How does a small helical protein grip a surface where oily side chains sit among charges and polar aromatic rings? That is the problem posed by this site on a GNAT family acetyltransferase from Holdemania. Covering nonpolar surface is generally rewarded, but a polar group that loses its water along the way needs a new partner.

The target sequence: MIKSFNDVEMTEVYRQAMKQDFPPDELKPLSRILAQKRKNIALCLGYFEQDKLIGYAVLEQDTAQRCLLLDYFAIIQSSRGQGWGTRFLNELKTMFADREMIVIEAEAAPTEQARKRIAFYQRAGARLTGIRLHLYHVDYAVLVLDLAASLDEPQLRRRISALYQRIYPAVFRKLYLRMK

The starting design, a minibinder of 72 residues: MSEELRKVERKIRKLRRKFRKIMDKIFALPETDYEEQAKLIKKFRKVEKKYRKAKKREEELRRREKEKKGKE

The predicted pose of the binder on its target:
């Protein structure tokens, strides 16, 4: 079952799980996530099984609430290796079935770990696009979960650019983000 | 692992912390504060230059260690 975190719950997940799950130089400040949550830009979600937190996700949505970015997605460390990642992602697809798409950033490194992550999203139904990003000093491939729409690449680039303009300050985009 | 490689790795970690501090300042900064934005861009470019040098040095040292092991 997917539930929205309140600010106290999001703070606990950030401090106890996210800081362990993501490199410090790539993790947004908690105050930024909470501010975006209050503005309905960020959706901060928990995946629960019998009242146990299994995983968490932070998505950002555009102004029209048509497109989503899957910004942070993780299974709690003690619950990994049991197929929960696939189940959680499928629940997100159902929850957001009336939206156009979910945009996914996956590291584009020539490592087995990076290939397995892309393969995971592809098995869940995401398609690999021709779009590449440099963000947080890391090269990413862009995948899309098509939901209610299937945009061509020029339309997709425009939607993703508008989404990033809502999510990130202009200076951040200039220094930390390049769309190729 | 050589002591030289350990020194470069420590330098890279220090530079990553500087990128984090710059990122935190950018997220806290009003978008109308153009003077402070320009200062942060300058600071970022200085850190970026040092980071590129350190990453190049790291790659060279790792290549040398791989070649040394391959001869044993």
């Amino acid at each position: 079952m997917i539930k929205s975190f309140n600010d106290v719950e999001m703070t606990e997940v950030y401090r106890q799980a996210m800081k362990q799950d993501f490199p410090p130089d790539e993790l947004k400040p908690l105050s930024r996530i909470l501010a975006q949550k209050r503005k309905n830009i960020a959706l901060c979600l928990g995946y629960f099984e019998q009242d146990k937190l299994i995983g968490y996700a932070v998505l950002e949505q555009d102004t029209a609430q048509r497109c989503l970015l899957l910004d942070y997605f993780a299974i709690i460390q003690s619950s990994r290796g049991q197929g929960w990642g696939t189940r959680f992602l499928n629940e997100l697809k159902t929850m957001f079935a009336d939206r156009e798409m979910i945009v996914i950033e996956a590291e584009a490194a020539p490592t087995e770990q990076a290939r397995k992550r892309i393969a995971f999203y592809q098995r869940a139904g995401a398609r690999l696009t021709g779009i590449r990003l440099h963000l947080y000093h890391v090269d990413y491939a862009v995948l899309v979960l098509d939901l209610a729409a299937s945009l061509d690449e020029p339309q997709l680039r425009r939607r993703i650019s508008a989404l990033y303009q809502r999510i990130y300050p202009a200076v951040f985009r200039k220094l930390y983000l390049r769309m190729k | 692992m050589s002591e030289e490689l350990r020194k470069v790795e420590r330098k890279i970690r220090k530079l990553r912390r500087k990128f984090r501090k710059i990122m935190d300042k950018i997220f806290a900064l009003p978008e109308t504060d153009y003077e402070e934005q320009a200062k942060l861009i300058k600071k970022f470019r200085k850190v970026e230059k040092k980071y590129r040098k350190a990453k190049k040095r790291e790659e060279e040292l790792r290549r040398r260690e791989k070649e040394k092991k391959g001869k044993e």

Two binder helices face the site. The first lays F19, M23, I26 and F27 against a surface that includes the target's loop residues Y136 and H137 and its stretch from Y168 to Y176. The second adds Q37, I41 and F44. All structures and outcomes here are computed predictions, and none has been tested by experiment.

The first step changes both helices. If R20E and F44N are made together, binding is likely to be far poorer than for the starting design. The binder's R20 hydrogen-bonds to the backbone of target P24 and L27, while its F44 rests against target H137, L175 and Y176. With both replaced, no reliable bound arrangement emerges, and this step cannot divide the blame.

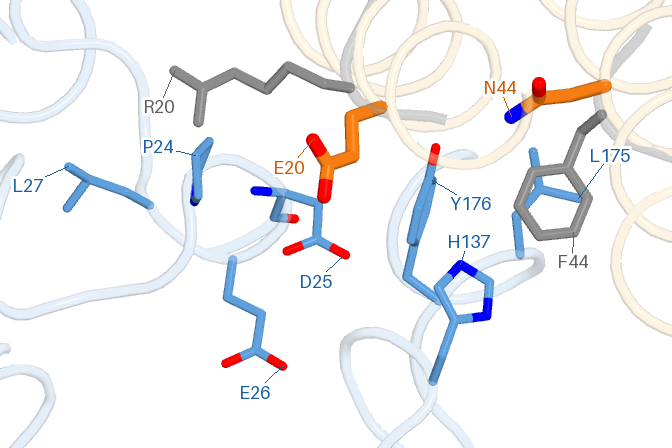
R20E and F44N near target P24, L27, H137, L175 and Y176, with old side chains in gray, new ones in orange and target residues in blue. Here and below, any dashes link polar atoms that lie close in one sampled model; the discussion ignores those that don't recur across predictions.

For R20E alone, the predicted effect on binding is strongly unfavorable. Again the binder has no dependable position, so this change suffices to do the damage. Arginine can donate hydrogen bonds to backbone carbonyls, whereas glutamate cannot, and its negative charge may also be repelled by the target's nearby D25. The starting design remains the running best.

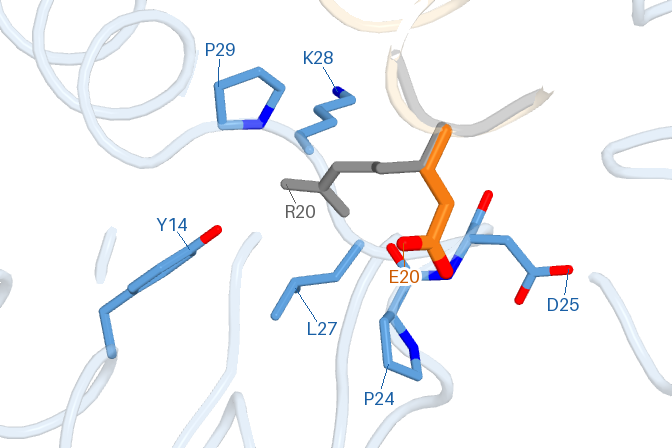
R20E beside target P24, D25, L27 and P29.

Next, F19H with R20Q: predicted binding improves over the running best. The binder's F19 lay against target H137 and had a backbone hydrogen bond with Y176. H19 nestles among Y136, H137 and Y176, hydrogen-bonding to the last, and a polar ring plausibly suits these partly polar neighbors. Q20 gives up arginine's hydrogen bonds and only grazes target P29 and R32, which suggests that glutamate's trouble was mainly its charge.

Elsewhere, binder D24 gains a salt bridge to target R32, and binder E48 and Y51 engage H137, while a few contacts fade, including that of F44 with H137. Neither change can take sole credit, and both are carried forward.

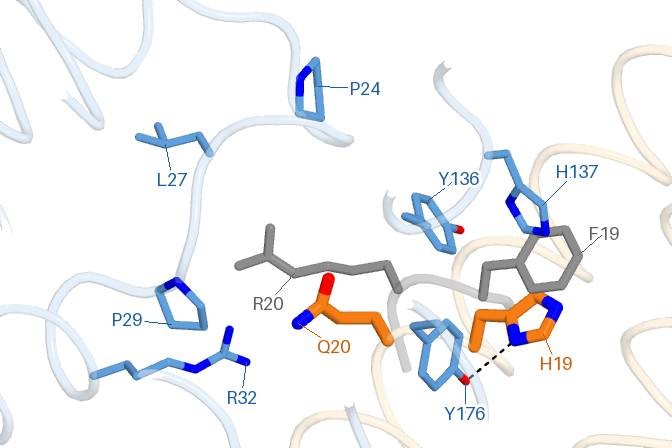
F19H and R20Q with target P29, R32, Y136, H137 and Y176.

With F44Q on the second helix, the complex is expected to form less readily. Phenylalanine covers target L175 and Y176; glutamine still touches L175 but meets Y176 through a hydrogen bond. Its helix picks up other contacts, yet binder R16 loses its salt bridge to target D25, and H19 no longer lies against Y176. The gains apparently fall short of repaying these losses, so F44 stays.

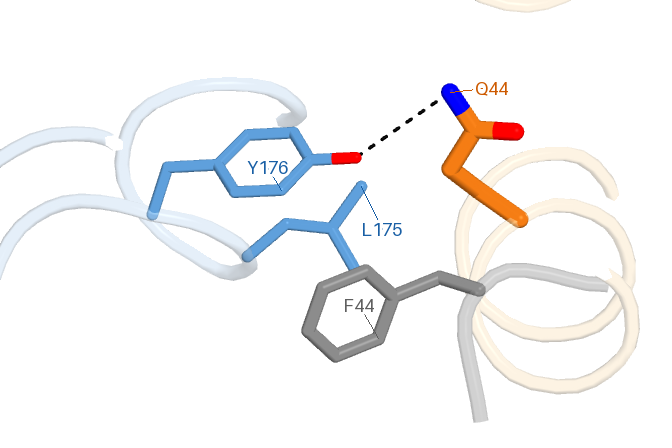
F44Q facing target L175 and Y176.

In the variant with I26M and F27D, the binder's modelled hold on the target is much weaker. In the running best, these first-helix neighbors share a largely nonpolar patch: I26 touches target P169, V171 and F172, and F27 touches R32, Y168, P169 and F172. The variant cannot be placed with confidence. Burying aspartate there is probably costly even with R32 nearby, though methionine may contribute too.

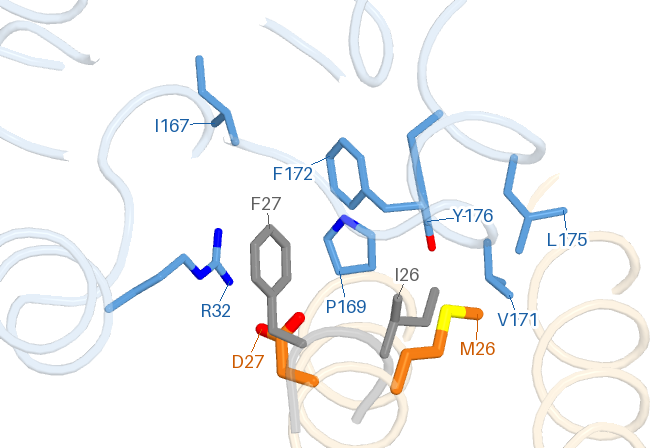
I26M and F27D with target R32, P169, V171 and F172.

If I26Q and F44S are introduced, binding is likely to be much poorer. Binder I26 and F44 cover opposite ends of the target stretch from P169 to Y176, and without them no convincing complex appears. Both replacements are polar, and serine is far smaller than phenylalanine, so lost nonpolar burial is a reasonable reading of the pair.

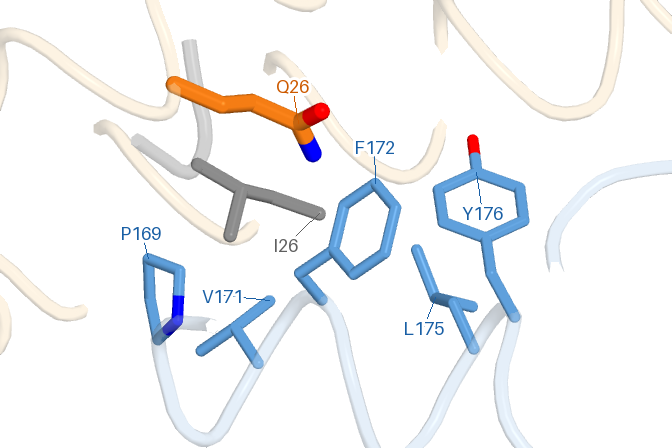
I26Q beside target P169, V171 and F172.

For R16M combined with F44V, the computed effect on binding is heavily unfavorable. Methionine cannot reproduce R16's salt bridge to target D25 and finds no lasting contact. The short valine reaches target L175 but misses Y176. Although binder E48 now engages Y176, the salt bridge from binder D24 to target R32 also goes. Either change, or both, could be responsible.

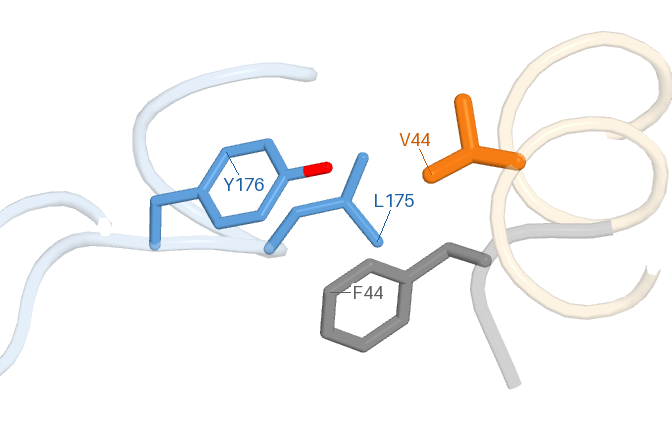
F44V next to target L175 and Y176.

Now F44L by itself: predicted binding deteriorates sharply versus the running best. Leucine is hydrophobic too, yet when it replaces the ring lying on target L175 and Y176, the binder has no trustworthy placement. Even glutamine was less damaging, so oiliness alone seems insufficient. The position probably rewards the reach and flat face of phenylalanine.

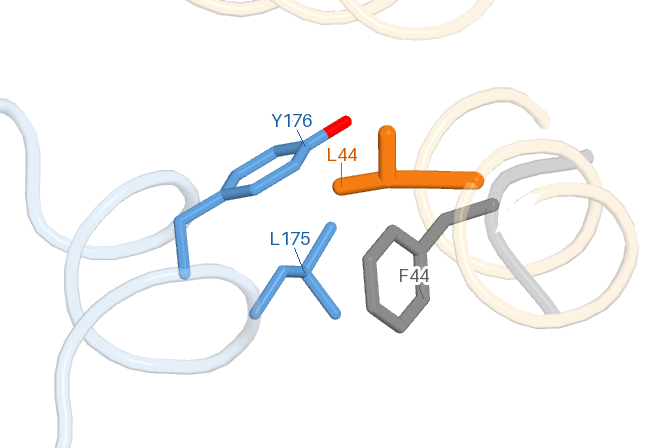
F44L with target L175 and Y176.

With I22M on the first helix and R52Y on the second, the complex is predicted to form far less readily. Binder I22 leans on target Y176, a contact that methionine fails to keep. R52 had no regular partner, and tyrosine adds a hydrogen bond to target H137. Meanwhile, binder R16 parts from D25 and H19 slips off Y176. The new bond seems a poor trade for these losses, though the two changes are not separated.

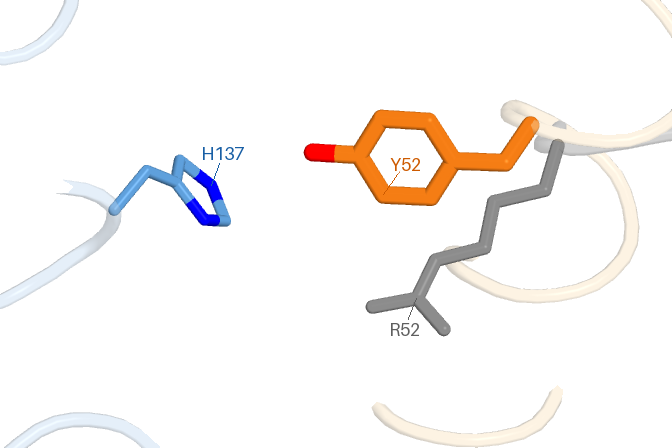
R52Y near target H137.

In the I26P variant, the binder's hold is expected to be weaker. Proline touches the same target residues as isoleucine, P169, V171 and F172, so the contacts do not explain the decline. The cause may lie in the backbone, since proline lacks the amide hydrogen that a helix uses for its internal bonding.

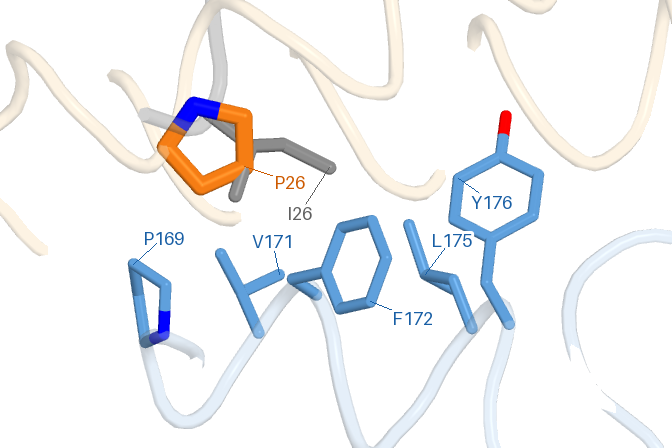
I26P facing target P169, V171 and F172.

If I41F is made, binding is likely to be far poorer. The binder's I41 sits against target L175 from the second helix, and with phenylalanine there, no clear binding mode is found. The larger, rigid ring may simply not fit. The running best is still the design carrying F19H and R20Q.

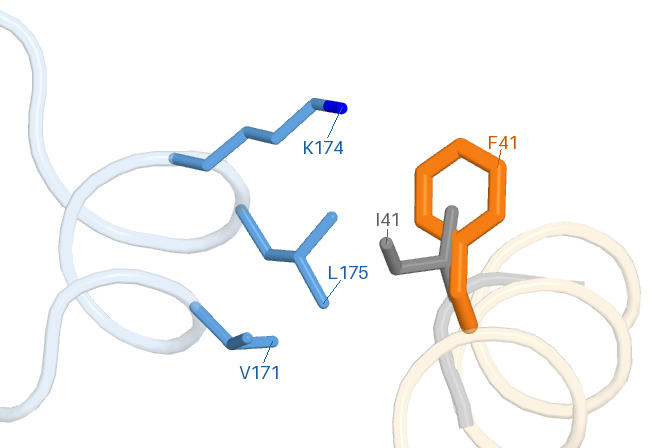
I41F beside target V171, K174 and L175.

For M23V, on the first helix, the predicted effect on binding is favorable. Valine keeps methionine's aromatic partners, target Y136, F172 and Y176, and binder Q20 gains a backbone hydrogen bond with Y136. A compact side chain may let the helix settle closer, and it has less flexibility to surrender on binding. M23V joins the running best.

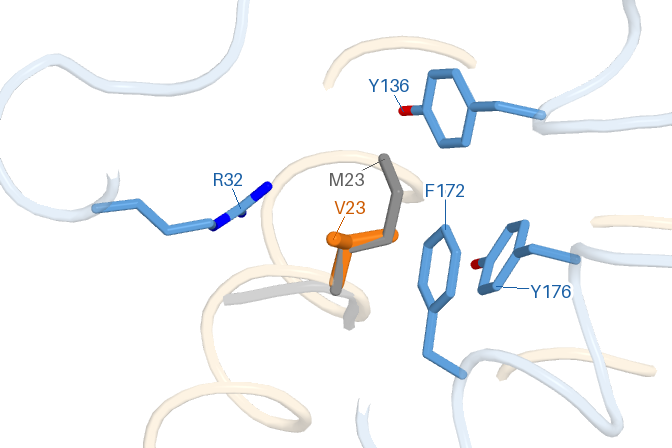
M23V among target Y136, F172 and Y176.

Then E72Q: predicted binding holds about steady versus the running best. This residue ends the binder's chain in a loop, and neither glutamate nor glutamine keeps in touch with the target. Its charge appears to matter little, and the change is not kept.

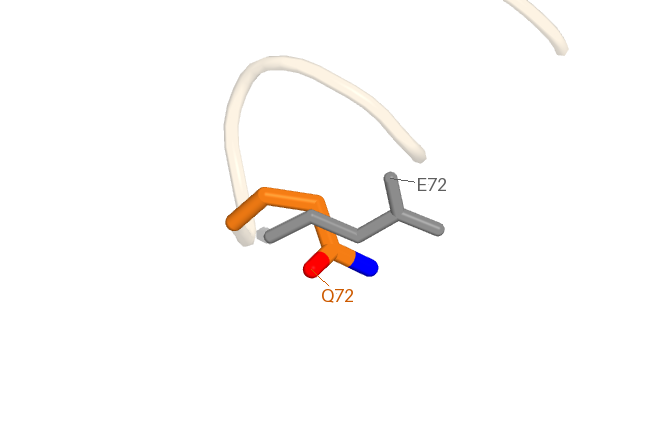
E72Q, with no target residue near enough to be drawn.

With R16K and R63K, the complex is expected to form about as readily. Lysine at binder position 16 preserves the salt bridge to target D25, suggesting that either positive side chain will serve. Position 63, on the second helix, has no persistent target contact in either form. Both arginines stay.

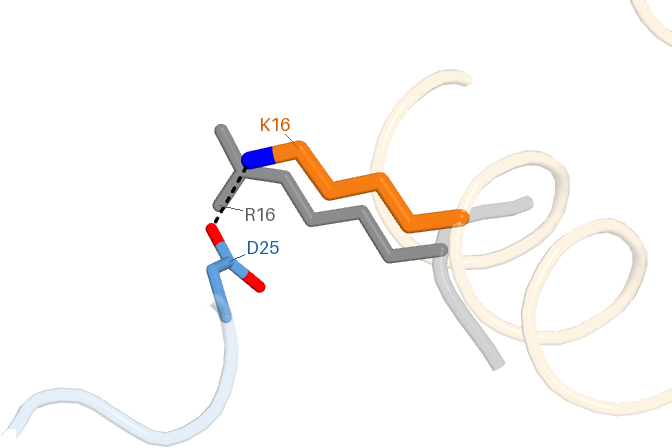
R16K beside target D25.

In the I26F variant, the binder's computed hold is much weaker. Isoleucine fits against target P169, V171 and F172, whereas phenylalanine leaves the binder's position uncertain. As at position 41, a bulkier hydrophobic group probably crowds a contact that is already well filled, and I26 is retained.

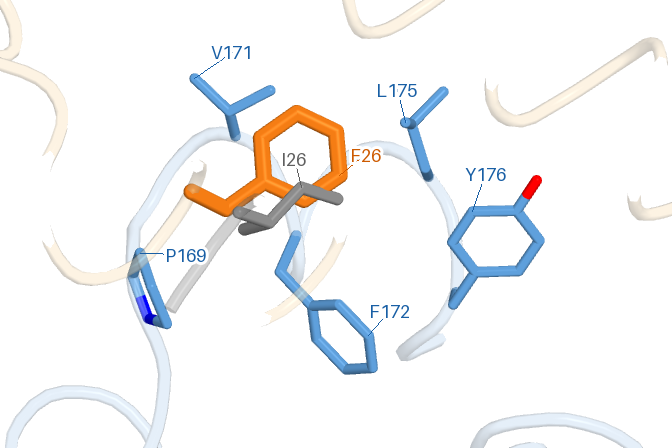
I26F with target P169, V171 and F172.

The best design overall carries F19H, R20Q and M23V. It is predicted to bind far better than the starting design, and its interface is modelled with confidence.

Its sequence: MSEELRKVERKIRKLRRKHQKIVDKIFALPETDYEEQAKLIKKFRKVEKKYRKAKKREEELRRREKEKKGKE

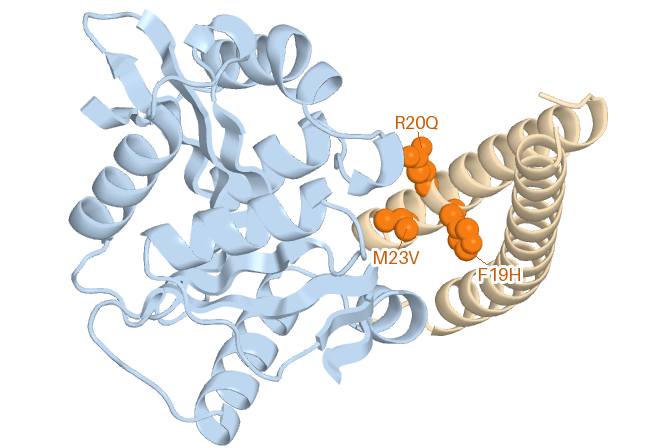
The whole final complex, with the target in pale blue, the binder in pale orange and the side chains from F19H, R20Q and M23V as orange spheres.

What the predictions favor for this target is a closely fitted nonpolar center. On the binder, that means compact valine at 23 against target Y136, F172 and Y176, isoleucine at 26 against P169, V171 and F172, and isoleucine at 41 against L175. Phenylalanine at 44, spanning L175 and Y176, beats both glutamine and leucine. Phenylalanine at 27 also looks worth keeping, though it was only replaced as part of a pair.

Around that center, they favor matched polar groups: histidine at binder position 19 together with glutamine at 20 near target Y136, and a positive side chain at 16 facing D25. The best design also pairs its D24 with target R32, and its E48 and Y51 with H137, although those positions were never varied. The predictions argue against a negative charge at 20, proline at 26, phenylalanine at 26 or 41, and trading the central nonpolar side chains for polar ones.